Side-chain choices in a minibinder for a Crp/Fnr family regulator

Covering a protein surface means displacing water, which oily groups give up readily and polar groups do not. This site on a Crp/Fnr family transcriptional regulator from Bacteroidota presents both kinds, spread across helices, strands and loops. All structures and outcomes here come from computation, not experiment.

Target sequence: MTRRHTELNDATHTLSEADLQAISQRIPVMTFPKGTVLLREGEVAREAYFVIQGCVRAYYLVDGEERTSDFFTEQQSAAALDSYNRQVPSTHFLDCLEDCTLSVLTYDNEQELVREFPGFGSICQQSMQSHFGRHQEWLSAFVTKSPEERYLHLMEIRPDLIHRIPQYHLASYLGVKPESLSRIRKRLATASSGRPAGRSDRSEDHGG

Starting binder, the initial running best: PPWDFELDDSTGIFTEEDYRRFFLLAPLVFILFATGQAGTAEAREIIRKLDAYTAAYVAAVPRKRAQ

A model of the two together, with the target as the first chain:
Amino acid sequence: MTRRHTELNDATHTLSEADLQAISQRIPVMTFPKGTVLLREGEVAREAYFVIQGCVRAYYLVDGEERTSDFFTEQQSAAALDSYNRQVPSTHFLDCLEDCTLSVLTYDNEQELVREFPGFGSICQQSMQSHFGRHQEWLSAFVTKSPEERYLHLMEIRPDLIHRIPQYHLASYLGVKPESLSRIRKRLATASSGRPAGRSDRSEDHGG
Amino acid sequence: PPWDFELDDSTGIFTEEDYRRFFLLAPLVFILFATGQAGTAEAREIIRKLDAYTAAYVAAVPRKRAQ
């Protein structure tokens, strides 16, 4: 009797190569250049994306200004969830802030996969619930935290974004103007005299 | 298990086998993240393999191009 120490749960452990091939045929991998608009306000979201590499941004237009609501990076799903799930016009845009490699799942293919693989629907729901929880936590920061406190919170929960995202878009996500973000960063750098070099991501240009 | 293969990191030519492996890993990693299993040692190795194949795929894309 061979003792196998596996850390995967039964659902993923029981998927055969044939099962994965069938799933992958319905979720093609595609590349999208930086600046590609994946979804426009007013369009019905017929596709959801899983980010293999890159950064997808969600944003709204409010009085002609872009207001960033989310960033989706590697191993995150990106979608206009209400539009996608209800097949109604989207209230926001999705675009590529970087060259992206994305898995593309159409609404129709998801319905087929759910029918063919009964557990697939549950997997998609778990992904959405996790995103909803993170999104609601970020939204609560606008009620409970100052802009500087939101920046510090973002450094804690998404340190990967701090130096990756252009300053203009990061400021929009924090709900401040770019000049205010610059002042926050300067103030925190001078206040943090003991630990100026944290992660290795501080050495590259990363302003908007 | 279908993800139990040795990583082949030969020079930048993305073979037919590389495409097959890459396309199998993508949904698997999605499933691992969706189900909260991405923190295990086995999952980290699967993710590392996907990351390596993604780098090779991106390097090959201008030759491949979406048709």

Is the variant with arginine in place of Phe23 and glutamate in place of Phe33 a predicted improvement or regression in binding?

Result: A large improvement, and both mutations carry forward. On the binder's first helix, Phe23 rests against target Val29, whereas Arg23 hydrogen-bonds to the backbone of target Ser24 and Gln25. Glu33 keeps its predecessor's contact with target Gln75. Polar side chains plausibly suit these polar partners, though neither mutation is tested alone.

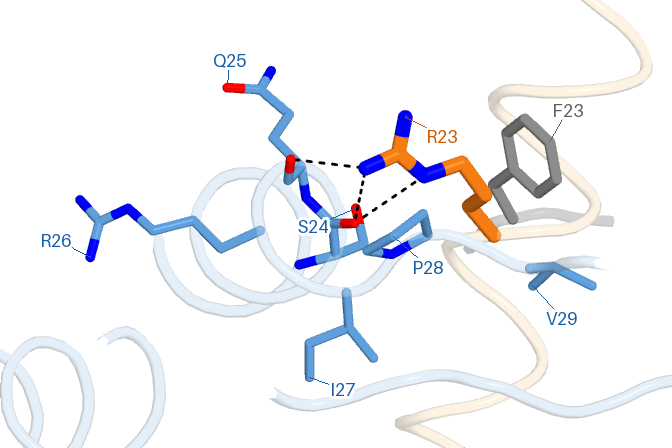
Arginine (orange) in place of Phe23 (gray), with target residues including Ser24, Gln25 and Val29 in blue. In every panel, a dashed line is a polar contact in that particular model; the text goes by what most predictions agree on, which may be fewer bonds.

Assume aspartate in place of Glu42 and phenylalanine in place of Ile46. Is binding predicted to drop?

Result: Yes, sharply, so neither is kept. On the binder's second helix, Glu42 lies against target Leu8, which Ile46 only grazes. The variant has no reliably modelled placement, leaving the cause unclear.

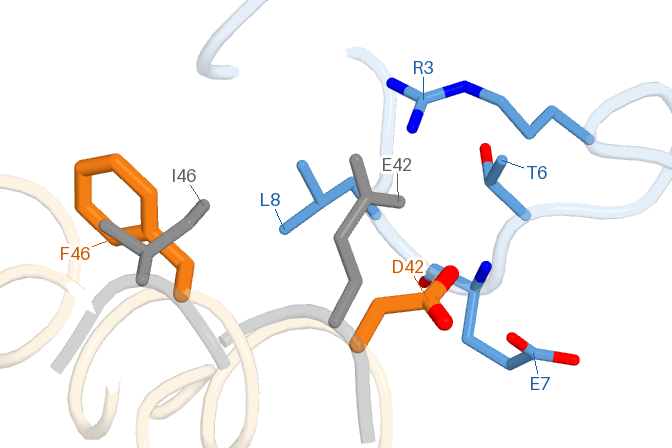
Aspartate in place of Glu42 and phenylalanine in place of Ile46, overlaid on the earlier pose beside target Glu7 and Leu8.

With histidine in place of Arg23 and glutamate in place of Leu32, is the variant predicted to bind more tightly than the running best?

Result: No, far less tightly, and it is set aside. No dependable bound arrangement emerges. Histidine may be too short for arginine's backbone hydrogen bonds, and glutamate would put charge where Leu32 meets the target's oily Leu8.

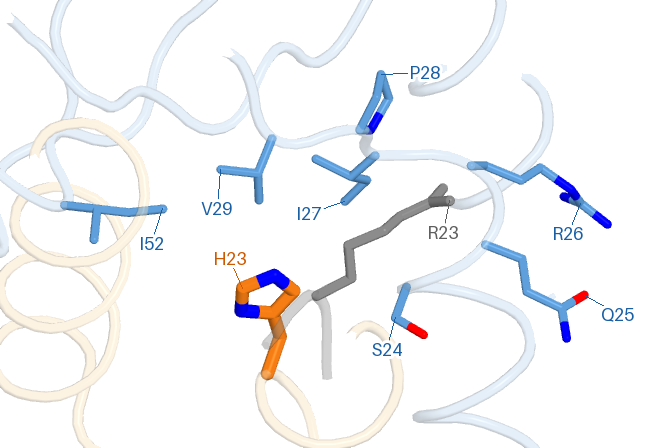
Histidine in place of Arg23, overlaid on the earlier pose beside target Ser24, Gln25 and Val29.

Is histidine in place of Arg23, with valine in place of Leu24, expected to enhance or reduce affinity?

Result: A large reduction is expected, and the running best stands. Leu24 normally touches target Leu20 and Gln21, but this variant's placement is also uncertain. Histidine, common to both losses, is a suspect without being isolated.

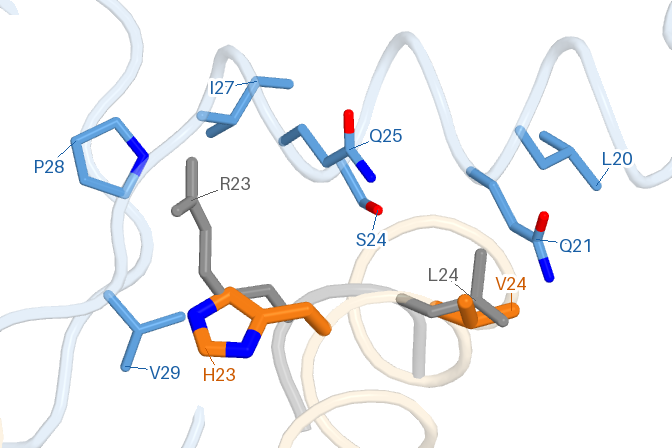
Histidine in place of Arg23 and valine in place of Leu24, with target Leu20, Gln21, Ser24 and Gln25.

For predicted binding, is valine in place of Leu28, with glutamate in place of Val61, an improvement or a regression?

Result: An improvement, and both carry forward. Leu28 skims target Thr12, while Val28 has no consistent partner in this model. Loop position 61 only brushes target Thr31 either way. These contacts do not explain the gain.

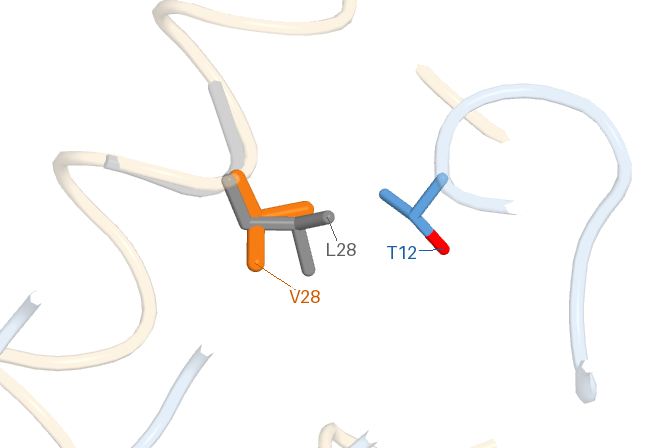
Valine in place of Leu28, with target Thr12.

Assume glutamate in place of Gln37 and arginine in place of Ile47. Is binding predicted to drop?

Result: No, it is predicted to stay level, and neither is kept. Loop position 37 loses its contact with target Ala11, while Arg47 meets target Gln75 as isoleucine does. The Ala11 contact may matter little.

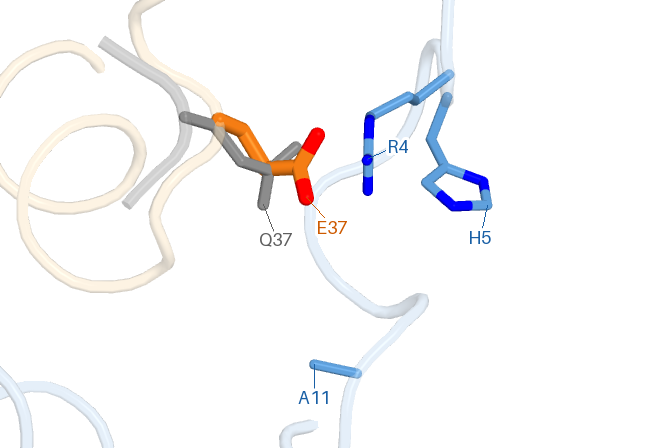
Glutamate in place of Gln37, with target Arg4, His5 and Ala11.

Does arginine in place of Trp3, with methionine in place of Gln37, give tighter predicted binding than the running best?

Result: No, much weaker, and both are dropped. Arg3 gives up tryptophan's packing against target Thr12, and binder Pro2 leaves target Glu17. Met37 keeps target Ala11 and adds Glu7, so loosening of the binder's N-terminal loop seems the likelier cause.

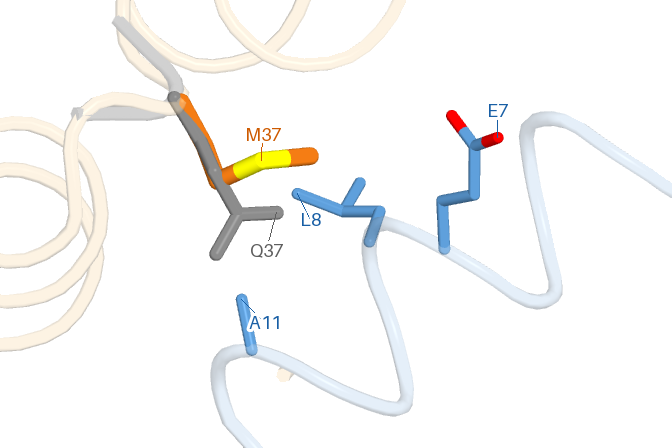
Methionine in place of Gln37, with target Glu7, Leu8 and Ala11.

Is leucine in place of both Ala26 and Glu33 expected to be affinity-enhancing or affinity-reducing?

Result: It is expected to be strongly reducing, so the running best stays. Both leucines reach target Phe50, but binder Val29 loses that contact, and binder Tyr19 loses its hydrogen bond to the backbone of target Val29. Although Arg23 gains a bond to the backbone of target Ile27, the new packing may disturb the surrounding fit.

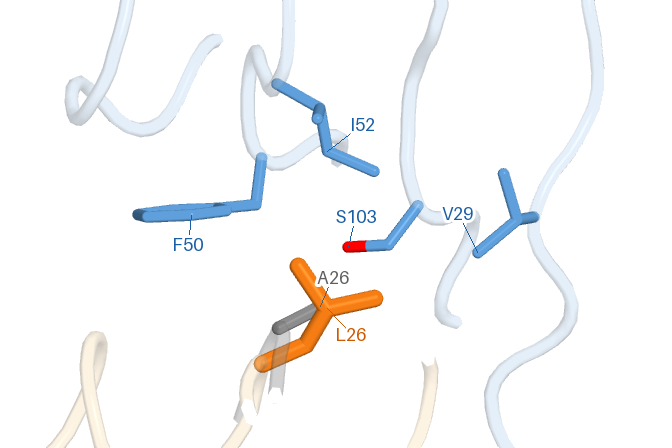
Leucine in place of Ala26, with target Val29, Phe50 and Ile52.

Is asparagine in place of Pro2, with valine in place of Leu24, an improvement or a regression in predicted binding?

Result: A regression, and neither is kept. Asn2 still meets target Glu17, but Val24 retains target Gln21 while losing Leu20. Valine's shorter reach may be responsible, even though binder Trp3 now touches that leucine.

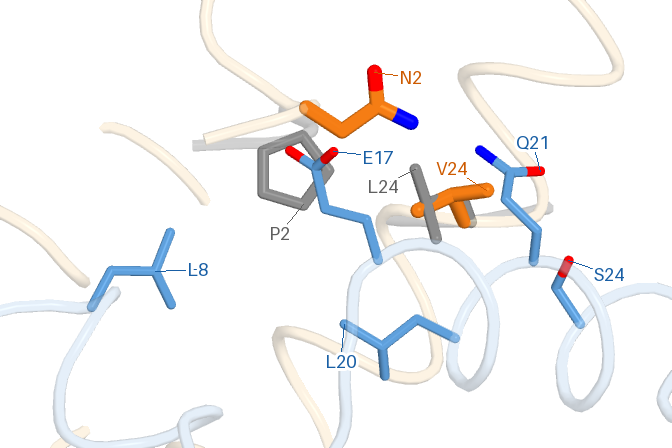
Valine in place of Leu24 and asparagine in place of Pro2, with target Glu17, Leu20 and Gln21.

Assume leucine in place of Pro27 and glutamine in place of Glu61. Is binding predicted to drop?

Result: No, it is predicted to rise, and both carry forward. Pro27 touches target Ser24, whereas Leu27 also reaches Leu20 and Ile23. Position 61 remains marginal. Broader hydrophobic packing and a residue better suited to a helix plausibly outweigh the loss of Arg23's hydrogen bond to target Ser24, though the mutations are not separated.

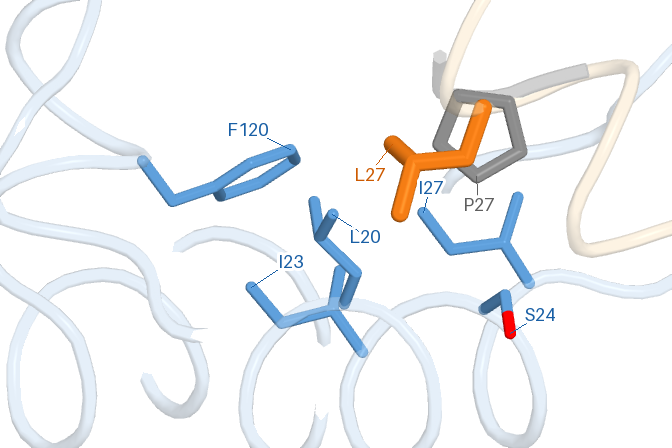
Leucine in place of Pro27, with target Leu20, Ile23 and Ser24.

With serine in place of Phe30 and leucine in place of Ala38, is the variant predicted to bind more tightly?

Result: No, far less tightly, and it is discarded. Phe30 nestles among target Phe50, Ile123, Cys124 and Ser127. Ser30 merely grazes target Gln75, Leu38 finds no lasting partner, and the binder shifts. This suggests that the ring serves as an anchor.

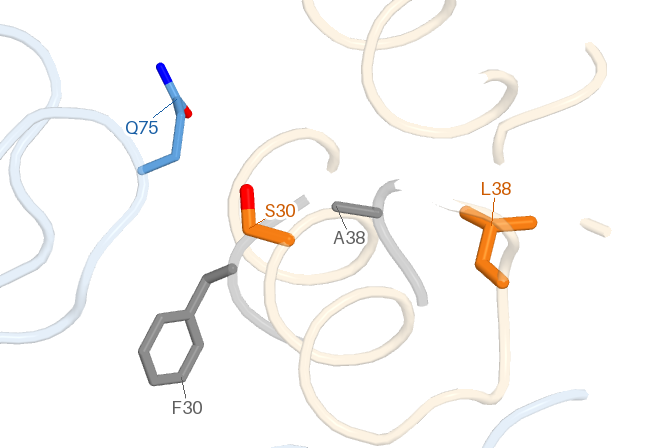
Serine in place of Phe30 and leucine in place of Ala38 near target Gln75, with the old binder overlaid on the new pose.

Is threonine in place of Glu33, with asparagine in place of Val58, expected to enhance or reduce affinity?

Result: It is expected to do neither, and the running best stands. Thr33 keeps target Gln75 but loses the salt bridge that Glu33 makes with target Arg134. Asn58 turns glancing contacts with target Gln53 and Thr101 into hydrogen bonds. Gain and loss may cancel.

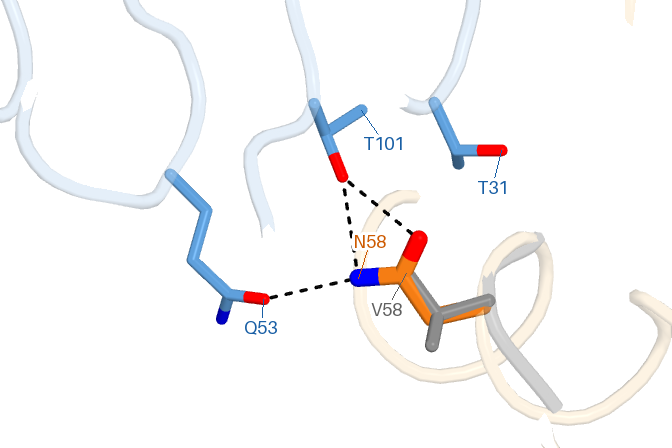
Asparagine in place of Val58, with target Thr31, Gln53 and Thr101.

For predicted binding, is valine in place of Ile31, with methionine in place of Ala34, an improvement or a regression?

Result: Neither; it performs on par and is not kept. Val31 holds target Ile123 but loses Thr12. Met34 extends from target Ser127 to Ile123 and Gln126, while binder Phe30 loses target Cys124. Packing appears simply to be redistributed.

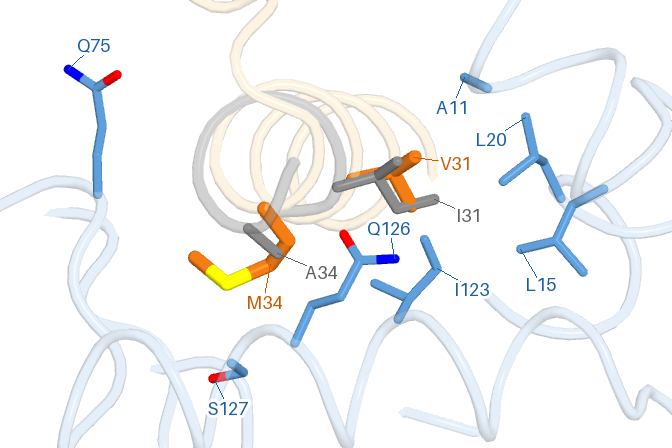
Valine in place of Ile31 and methionine in place of Ala34, with target Ile123, Gln126 and Ser127.

Assume leucine in place of both Val28 and Gln37. Is binding predicted to drop?

Result: No, it is predicted to hold steady, and the running best is unchanged. Val28 now touches target Leu8, and leucine adds Leu20. Leu37 keeps target Ala11 and adds Glu7. The extra contacts bring no evident benefit.

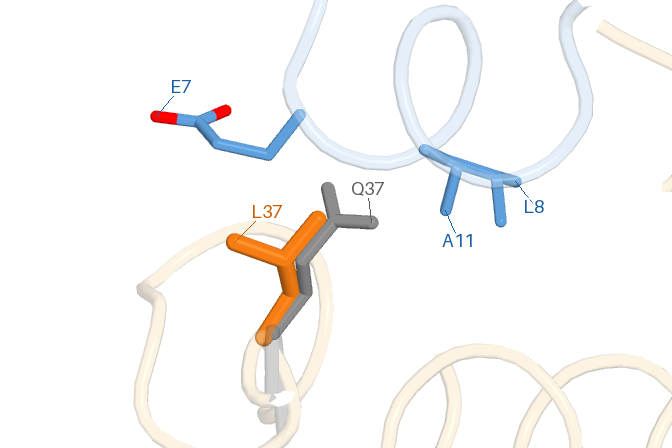
Leucine in place of Gln37, with target Glu7, Leu8 and Ala11.

With isoleucine in place of Pro2 and leucine in place of Val28, is the variant predicted to bind more tightly than the running best?

Result: No, about as tightly, so neither is kept. Both new side chains reach target Leu20, and binder Glu42 gains hydrogen bonds to target Thr6, Glu7 and Leu8, while binder Thr35 leaves target Ala11. Why the additions yield no net gain is unclear.

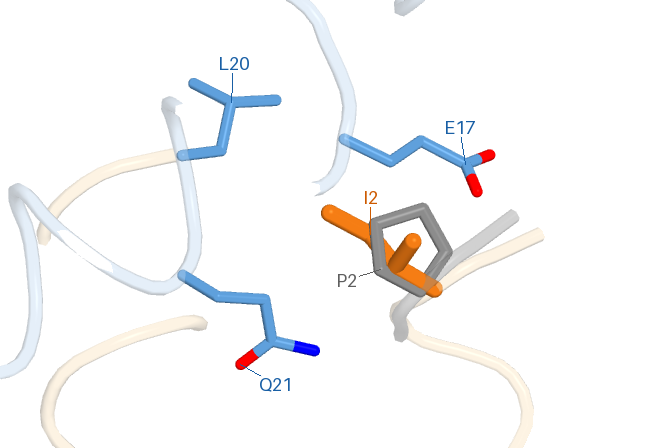
Isoleucine in place of Pro2, with target Glu17, Leu20 and Gln21.

The best design overall carries Arg23, Leu27, Val28, Glu33 and Gln61, and is predicted to bind far better than the start.

Final sequence: PPWDFELDDSTGIFTEEDYRRFRLLALVVFILEATGQAGTAEAREIIRKLDAYTAAYVAAQPRKRAQ

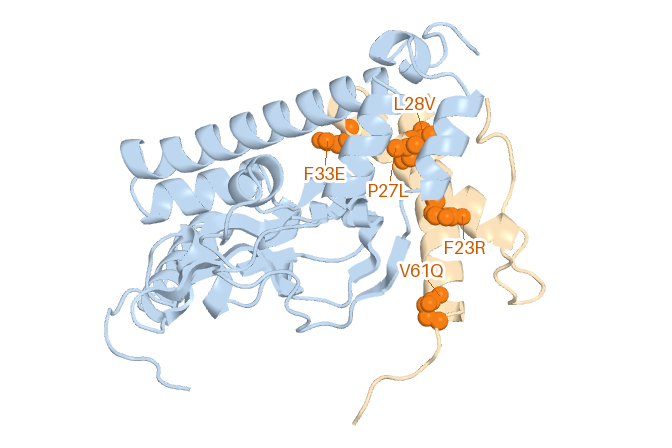
The final complex, with the target pale blue, the binder pale orange and side chains that differ from the start as orange spheres.

The predictions favor a first helix with a hydrophobic center: an aromatic Phe30 against target Phe50 and Ile123, and leucines at 24 and 27 reaching target Leu20. On either side they favor polar partners, with Tyr19 and Arg23 bonding to the target backbone and Glu33 beside target Gln75 and Arg134, although threonine at 33 is tolerated alongside Asn58. Binder Phe22, Leu50 and Thr54 cover target Ile52, and a large aromatic at position 3 appears worth keeping.

Because the mutations come in pairs, the cautions are inferences. The predictions disfavor variants that shrink Phe30 or Leu24, put histidine at 23, enlarge Ala26, place charge at 3 or 32, or combine Asp42 with Phe46. Added contacts around binder positions 28, 34 and 37 bring no predicted gain in these variants, so preserving the central fit seems to matter more than touching more of the target.